The target, a bacterial NIPSNAP family protein: MIYEQRTYRVGAGKAPEFLKLYEAEGLEIITKYATLIGCWTTESGPLNSVVFLWAYDDFGHRSAQRAKLAADDAWQAFVPKLLPYLVHQESVFLTPAAFSPHA

The starting binder, a nanobody numbered sequentially along its chain: QVKLEESGGGSVQTGGSLRLTCAASGRISSNYAMGWFRQAPGKEREFVSGIRWSGTPFGYADSVKGRFTISRDNAKNTVDLQMNSLKPEDTAIYYCAAWSTDWEIGPGERFAYWGQGTQVTVSS

Folding the sequences together gives this model.
Amino acid sequence: MIYEQRTYRVGAGKAPEFLKLYEAEGLEIITKYATLIGCWTTESGPLNSVVFLWAYDDFGHRSAQRAKLAADDAWQAFVPKLLPYLVHQESVFLTPAAFSPHA
Amino acid sequence: QVKLEESGGGSVQTGGSLRLTCAASGRISSNYAMGWFRQAPGKEREFVSGIRWSGTPFGYADSVKGRFTISRDNAKNTVDLQMNSLKPEDTAIYYCAAWSTDWEIGPGERFAYWGQGTQVTVSS
């Protein structure tokens, strides 16, 4: 199991709108291809950030699922609607420790 | 490094037409889409239209459907927006953008690139 933490820094005060749009138009699409572990907003440190944690079987599985997502017409029509909100985005891959509840 | 430059903006009367061109300098990978956004005074930047590297358009804002047409020429590294039947509410700064469709970012790349914008003004 590998995990991908994706952090989106959005415009000041725009996290609620970003999340509303994502839930209404994007979430059902992307969850066909990836397992959502959780989604949070930051309360300290880098403010105005939305954090997603995704799970995949391995890097090969992630690569295949991301290719299917990129080819999904509904997803591609959704993505540009997010661009005006985004200030920055990051992706970090994580390998679980043996004691992790998500191993 | 990718730079995007818009041209073709200007002033036109209601019912008129304009053609915007976005020229990209540098190499844009085939996994990038390109398109247009606009920002009217006092409003948020909104998506207008996008086109895949393949030349297949996607996503027109409801307010422009049937009036605007997007096209691209990969040999010239350009994307055009033909704007017909223009209305005063189409008045805005129009921005060209390019973004990764698979959200992968290679060395020296960004997930999105933005142009500086070109003004379109539609008078009554």

The site is mostly helical. Target V79, P80, L83 and P84, with L86 in a loop, offer a nonpolar surface. Around it lie polar Q76, charged K14, R62, R66 and D73, and strand residues R6, Y8 and Q89.

The starting binder covers the nonpolar surface with framework F37, F47 and W114, CDR2 F58, and CDR3 W99, W103 and F111. Its E44, R52 and E104 form salt bridges with target K14, D73 and R62, respectively.

All structures and binding effects here are computed, not measured. Each variant is built on, and compared with, the best design so far, called the incumbent.

## Variant 1: positions 101 and 104

T101->V with E104->D, both in CDR3, leaves the binder's predicted hold tighter. Valine keeps the backbone hydrogen bond to target Q76 and adds side-chain packing there, which may help. The shorter D104 loses the salt bridge to target R62. The pose also shifts, bringing the framework against target K81 and A77, so credit is hard to assign. Both swaps carry forward.

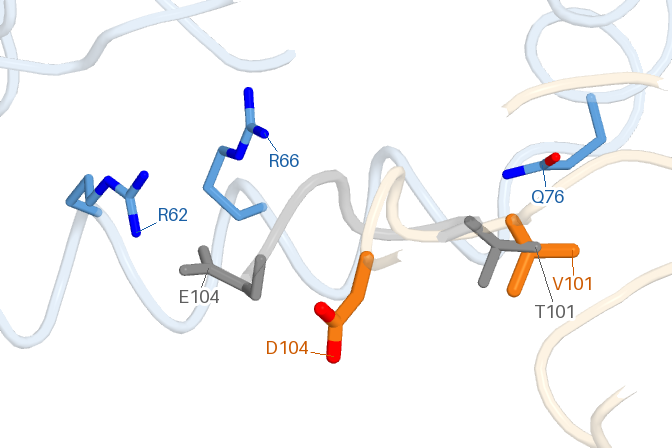
T101->V and E104->D near target R62, R66 and Q76, with old side chains gray, new ones orange and target residues blue. In every panel, a dashed line is a polar contact in that particular model; the text goes by what most predictions agree on, which may be fewer bonds.

## Variant 2: positions 59, 99 and 101

Together, G59->R, W99->I and V101->S are predicted to be severely detrimental to binding. No reliable pose emerges. Binder W99 had hydrogen-bonded to target Q76 and covered V79 and P80. Isoleucine lacks both the ring and its hydrogen-bond donor, one possible cause.

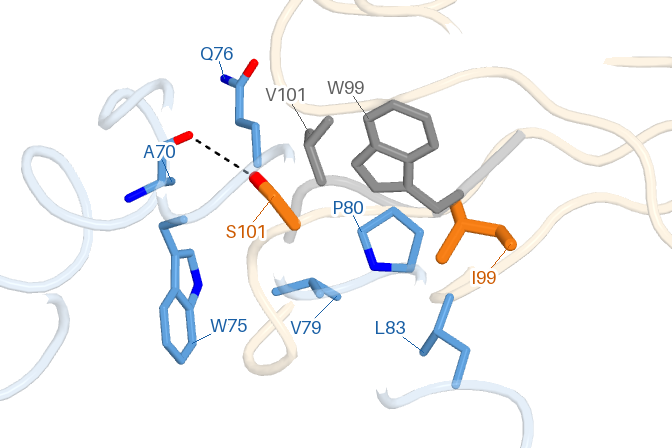
W99->I and V101->S near target Q76, V79 and P80.

## Variant 3: positions 59 and 111

The predicted effect of G59->N with F111->H is that binding gets weaker. In a shifted pose, N59 gains a hydrogen bond to the backbone of target A77. H111 still meets target L86 and Q89 but loses L83, perhaps because a polar ring suits that surface less well.

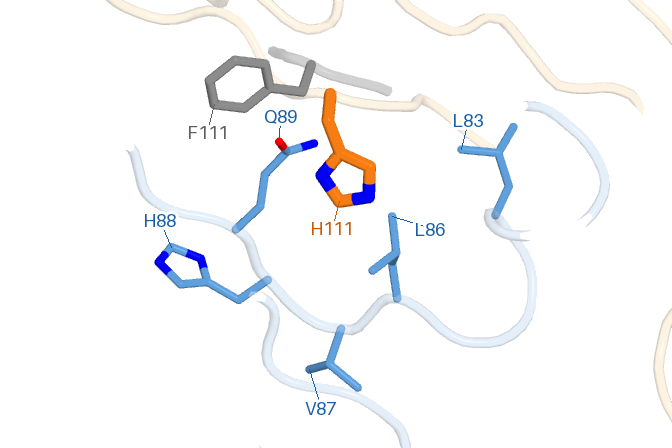
F111->H near target L83, L86 and Q89, with the old binder laid onto the new pose.

## Variant 4: positions 58, 99 and 111

Consider F58->L, W99->F and F111->L, which together improve predicted binding. Each side chain shrinks but stays hydrophobic. F99 trades hydrogen bonds to target Q76 for a seat on P80 and L83. L58 keeps target Q76, and L111 keeps target L86 and Q89.

The smaller groups may let the binder settle better: the pose shifts, binder E44 regains the bridge to target K14 it lost in variant 1, and binder D104 now pairs with target R6 and R62. This becomes the incumbent.

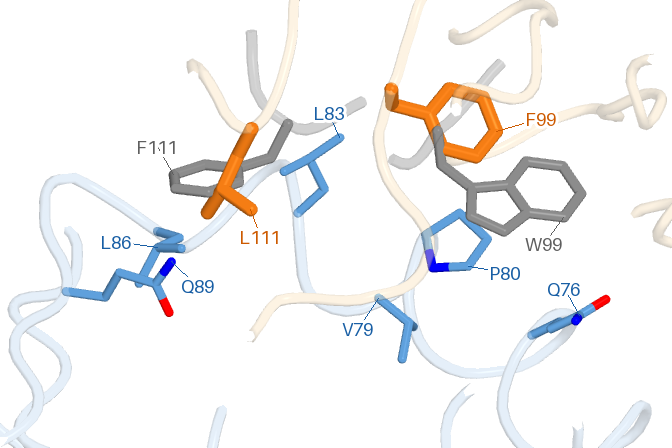
W99->F and F111->L near target Q76, P80, L83, L86 and Q89.

## Variant 5: positions 58 and 102

L58->A with D102->A leaves the modelled grip much looser. A58 only grazes target Q76, where leucine rested firmly. A102 gains a backbone hydrogen bond to target R66 but gives up contact with A70. Alanine may be too small at either position.

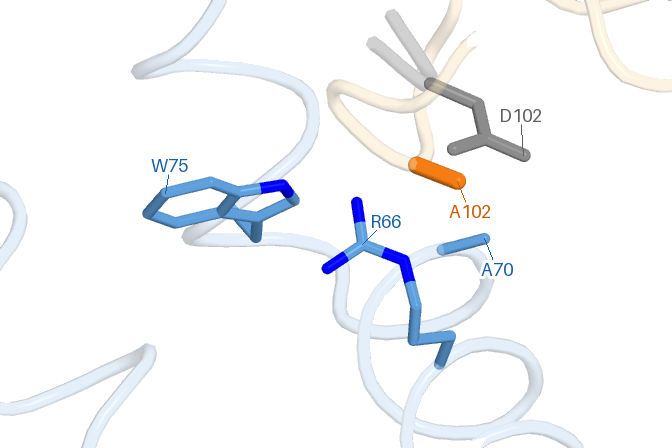
D102->A near target R66, A70 and W75.

## Variant 6: positions 56 and 110

Applied to the incumbent, T56->K and R110->P are predicted to be roughly neutral. Neither original residue had a steady target contact. K56 adds a salt bridge to target D73, possibly of little value because binder R52 already pairs with it. Neither swap is kept.

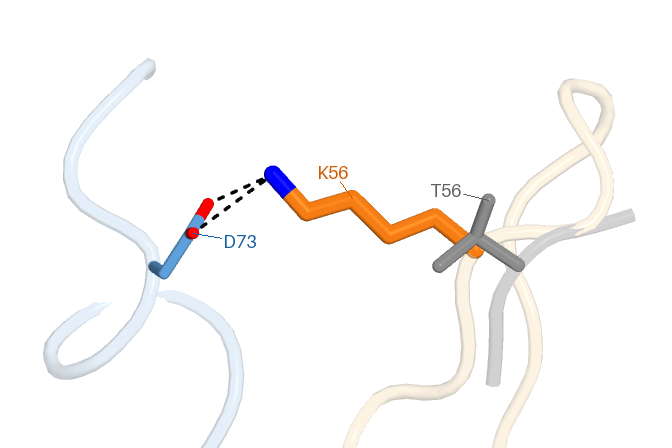
T56->K beside target D73.

## Variant 7: positions 102 and 103

With D102->S and W103->L, predicted binding gets neither noticeably stronger nor weaker. S102 stays against target A70 and adds a backbone hydrogen bond to R66. L103 retains target Y8 and V79 but drops L82, L83 and L86, suggesting that tryptophan's full reach is dispensable. The incumbent stands.

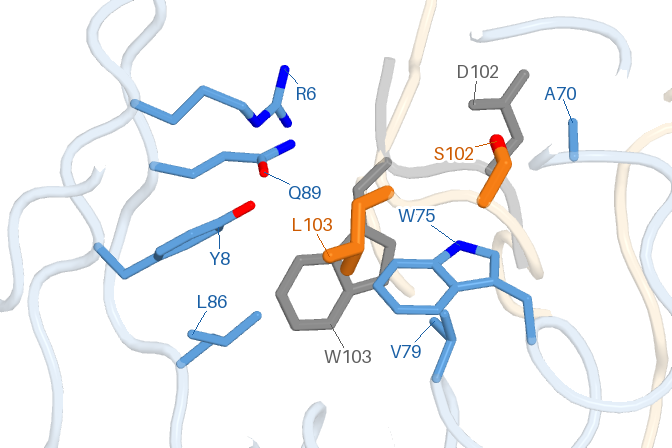
W103->L and D102->S near target Y8, A70, V79 and Q89.

## Variant 8: positions 58, 103 and 104

Take L58->R, W103->R and D104->F, which sharply worsen predicted binding. The binder finds no convincing placement. The swaps put a positive charge where W103 met nonpolar residues and remove the acid paired with target R6 and R62, both plausible liabilities.

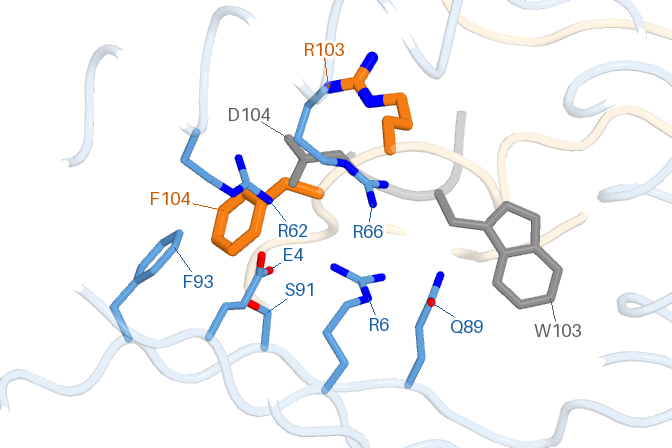
W103->R and D104->F near target R6, R62, R66 and Q89.

## Variant 9: positions 99, 103 and 104

F99->L, W103->M and D104->Y leave the computed hold far looser. The binder docks differently, with L99 moving from target P80 and L83 to A67, A70 and A71. M103 keeps target V79 and Q89, while Y104 forfeits the salt bridges. The original pose may depend on the ring at 99, the acid at 104, or both.

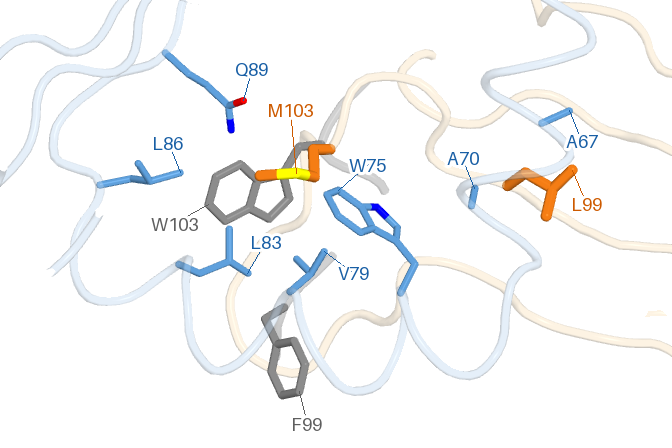
W103->M and F99->L near target A67, A70, V79 and L83.

## Variant 10: positions 58, 99 and 101

L58->T, F99->L and V101->M are predicted to do great harm to binding, and yield no dependable pose. Binder L58 and V101 both leaned on target Q76, and F99 on P80 and L83, so neighboring supports change at once.

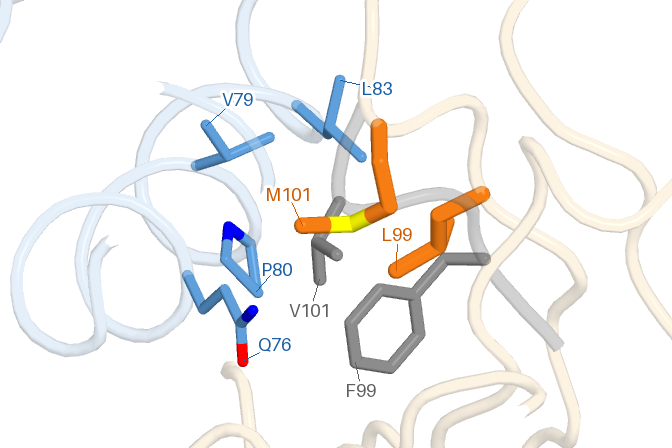
V101->M and F99->L near target Q76, P80 and L83.

## Variant 11: positions 52, 102 and 105

The expected effect of R52->L, D102->S and I105->V is that binding gets much weaker. L52 touches target Q76 but cannot reproduce arginine's hydrogen bond there or its salt bridge to D73. D102->S was tolerated in variant 7, and binder position 105 hardly reaches the target, so losing arginine is the leading suspect.

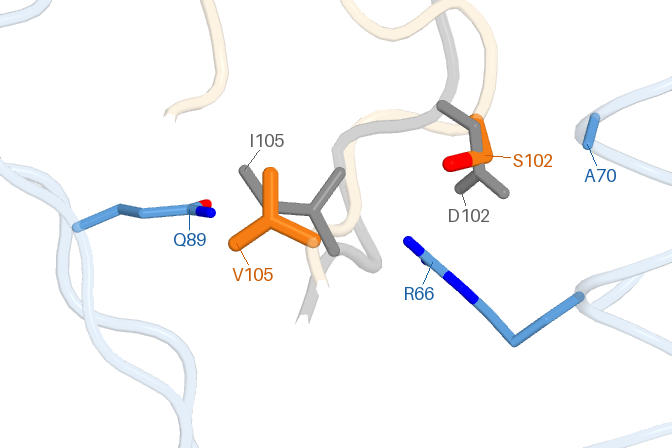
D102->S and I105->V near target R66, A70 and Q89.

## Variant 12: positions 101, 105 and 112

Consider V101->I, I105->T and A112->K, which greatly reduce predicted binding. I101 still meets target Q76, and T105 reaches target R66. K112 exchanges contact with target L83 for a hydrogen bond to the L86 backbone, and binder W114 also leaves L83. Lysine may be unwelcome beside this nonpolar patch.

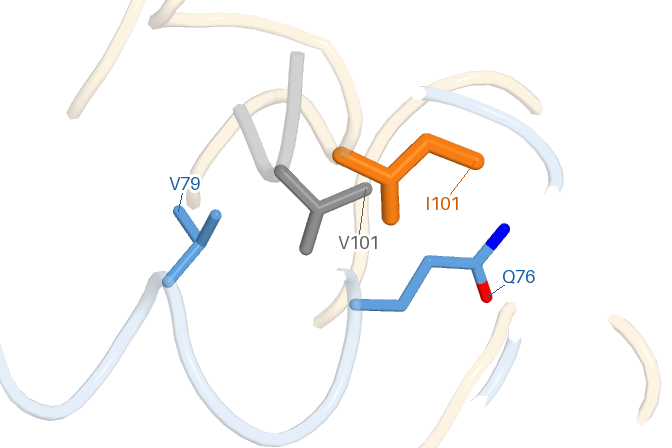
V101->I near target Q76 and V79.

## Variant 13: positions 100, 104 and 111

S100->A, D104->N and L111->N leave the predicted hold much looser. Binder position 100 stays marginal. N104 resembles aspartate in shape but lacks its charge, and the bridges to target R6 and R62 vanish. N111 hydrogen-bonds to target Q89 but sets a polar group against L86, another possible cost.

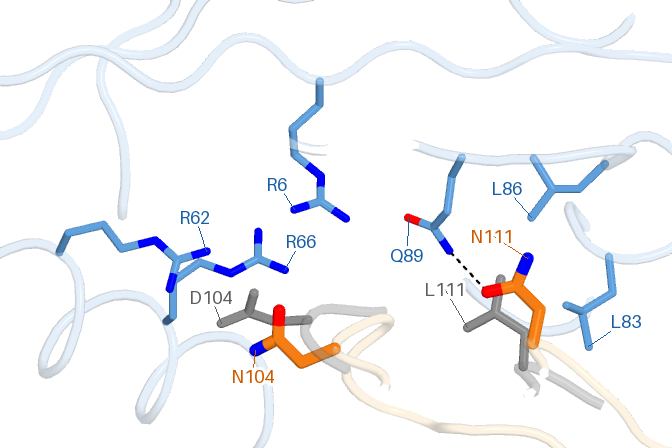
L111->N and D104->N near target R6, R62, L86 and Q89.

## Variant 14: positions 58 and 111

L58->Y with L111->I is predicted to be strongly detrimental. Y58 gains target P80 and a hydrogen bond to the Q76 backbone, while I111 keeps leucine's partners. However, binder R52 loses target D73, binder V101 loses target Q76, and binder E44 nears the like-charged target E17. These indirect changes may outweigh the gains.

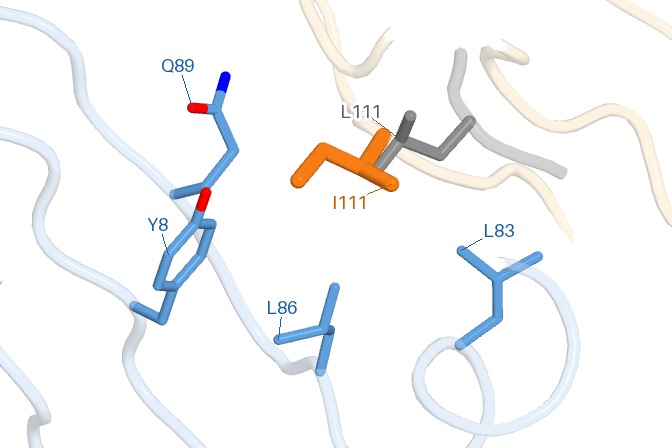
L111->I near target L83, L86 and Q89.

## Variant 15: positions 58 and 102

The computed result of L58->T with D102->F is that binding gets far weaker. No credible complex forms. Threonine offers target Q76 less nonpolar surface, and phenylalanine may crowd the space beside target A70.

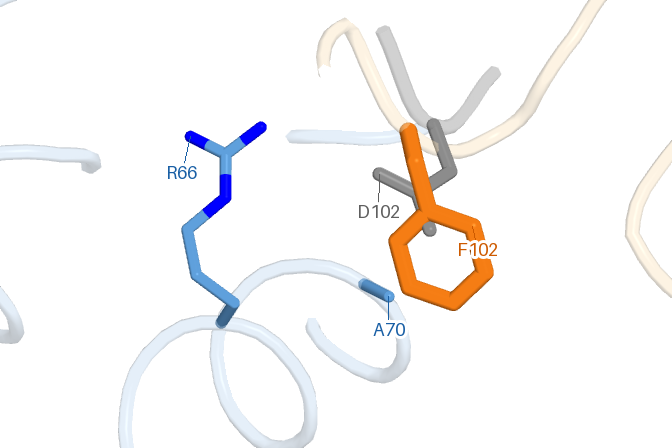
D102->F near target R66 and A70.

## Variant 16: positions 58, 99 and 111

Take L58->M, F99->G and L111->Y, which drastically worsen predicted binding. The pose is left uncertain. Glycine removes the side chain covering target P80 and L83 and may make CDR3 floppier, though either other swap could contribute.

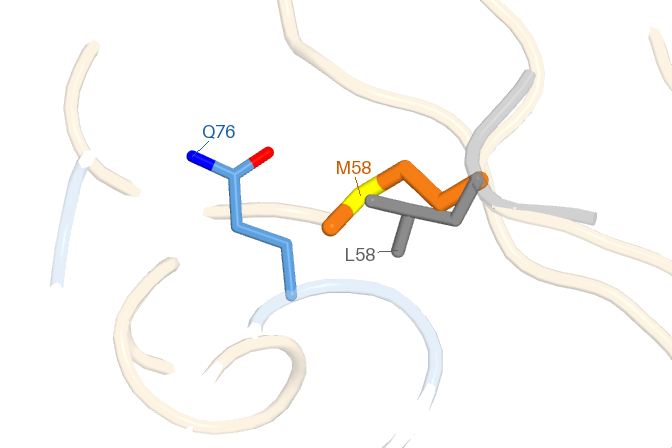
L58->M near target Q76, with the variant laid onto the earlier design's pose.

## Variant 17: positions 52 and 102

R52->Q with D102->W leaves the modelled grip far looser, without a trustworthy pose. Glutamine cannot form a salt bridge with target D73, and tryptophan may be too bulky beside target A70.

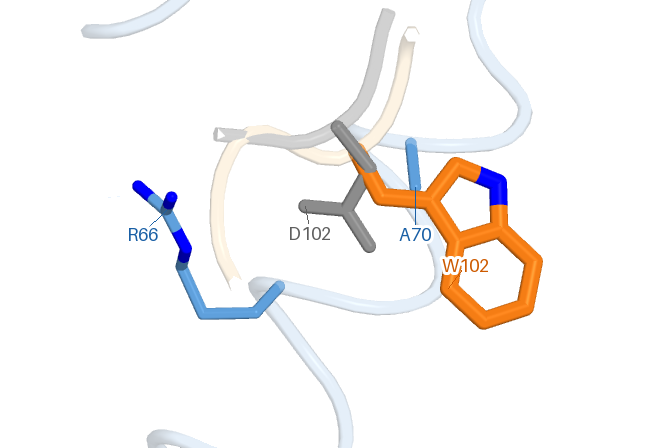
D102->W near target R66 and A70.

## Variant 18: positions 52 and 104

R52->H and D104->Y are predicted to be very damaging to binding. The binder has no well-defined placement. Histidine is shorter than arginine and mostly uncharged, and tyrosine is neutral, so the pairings with target D73, R6 and R62 are probably lost together.

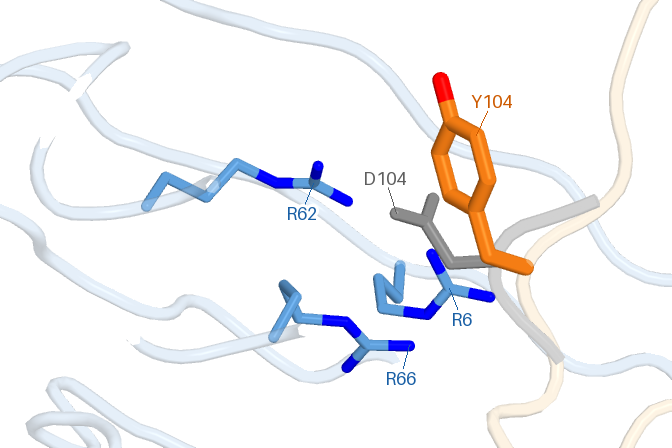
D104->Y near target R6, R62 and R66.

## Variant 19: positions 101 and 103

The predicted effect of V101->L with W103->L is that binding gets stronger. L101 stays against target Q76. L103 covers less than tryptophan but retains target Y8 and V79 and the backbone hydrogen bonds to R6 and Q89. Binder D102 gains a salt bridge to target R66, which D104 also presses against, suggesting that the loop fits better among the arginines. Both swaps are kept.

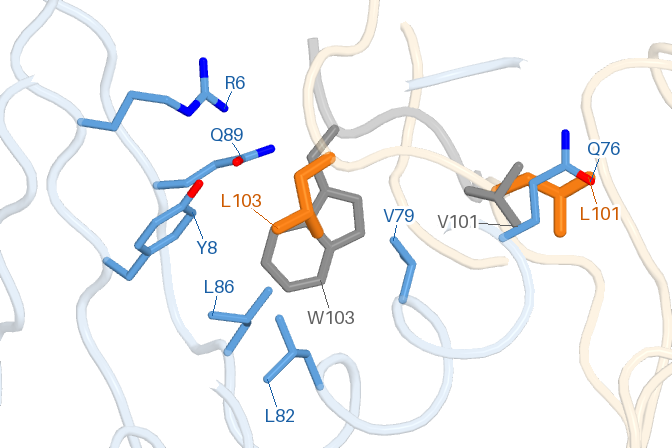
W103->L and V101->L near target R6, Y8, Q76, V79 and Q89.

## What the target wants

Variant 19 is the best design overall, predicted with a confident interface to bind far better than the start. It carries F58->L, W99->F, T101->L, W103->L, E104->D and F111->L.

Its sequence: QVKLEESGGGSVQTGGSLRLTCAASGRISSNYAMGWFRQAPGKEREFVSGIRWSGTPLGYADSVKGRFTISRDNAKNTVDLQMNSLKPEDTAIYYCAAFSLDLDIGPGERLAYWGQGTQVTVSS

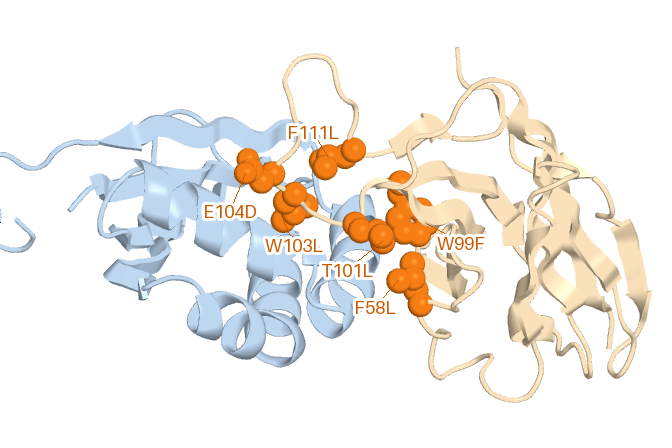
The final complex, with the target pale blue, the binder pale orange and side chains that differ from the start as orange spheres.

Because swaps came in groups, each preference is an inference. The predictions favor a hydrophobic center: an aromatic at binder 99 over target P80 and L83, supported by framework F37 and F47. Around it they favor leucines, at binder 58 and 101 against target Q76, at 103 against Y8 and V79, and at 111 against L83.

At the rim they favor complementary charges: binder R52 for target D73, binder E44 for target K14, and aspartates at binder 102 and 104 for the target's R6, R62 and R66 cluster.

They disfavor replacing binder R52, neutralizing 104, removing the ring at 99, placing bulky aromatics at 102, shrinking 58 below leucine, or making 111 polar. An added hydrogen bond or salt bridge does not by itself signal better predicted binding, particularly when existing contacts are lost.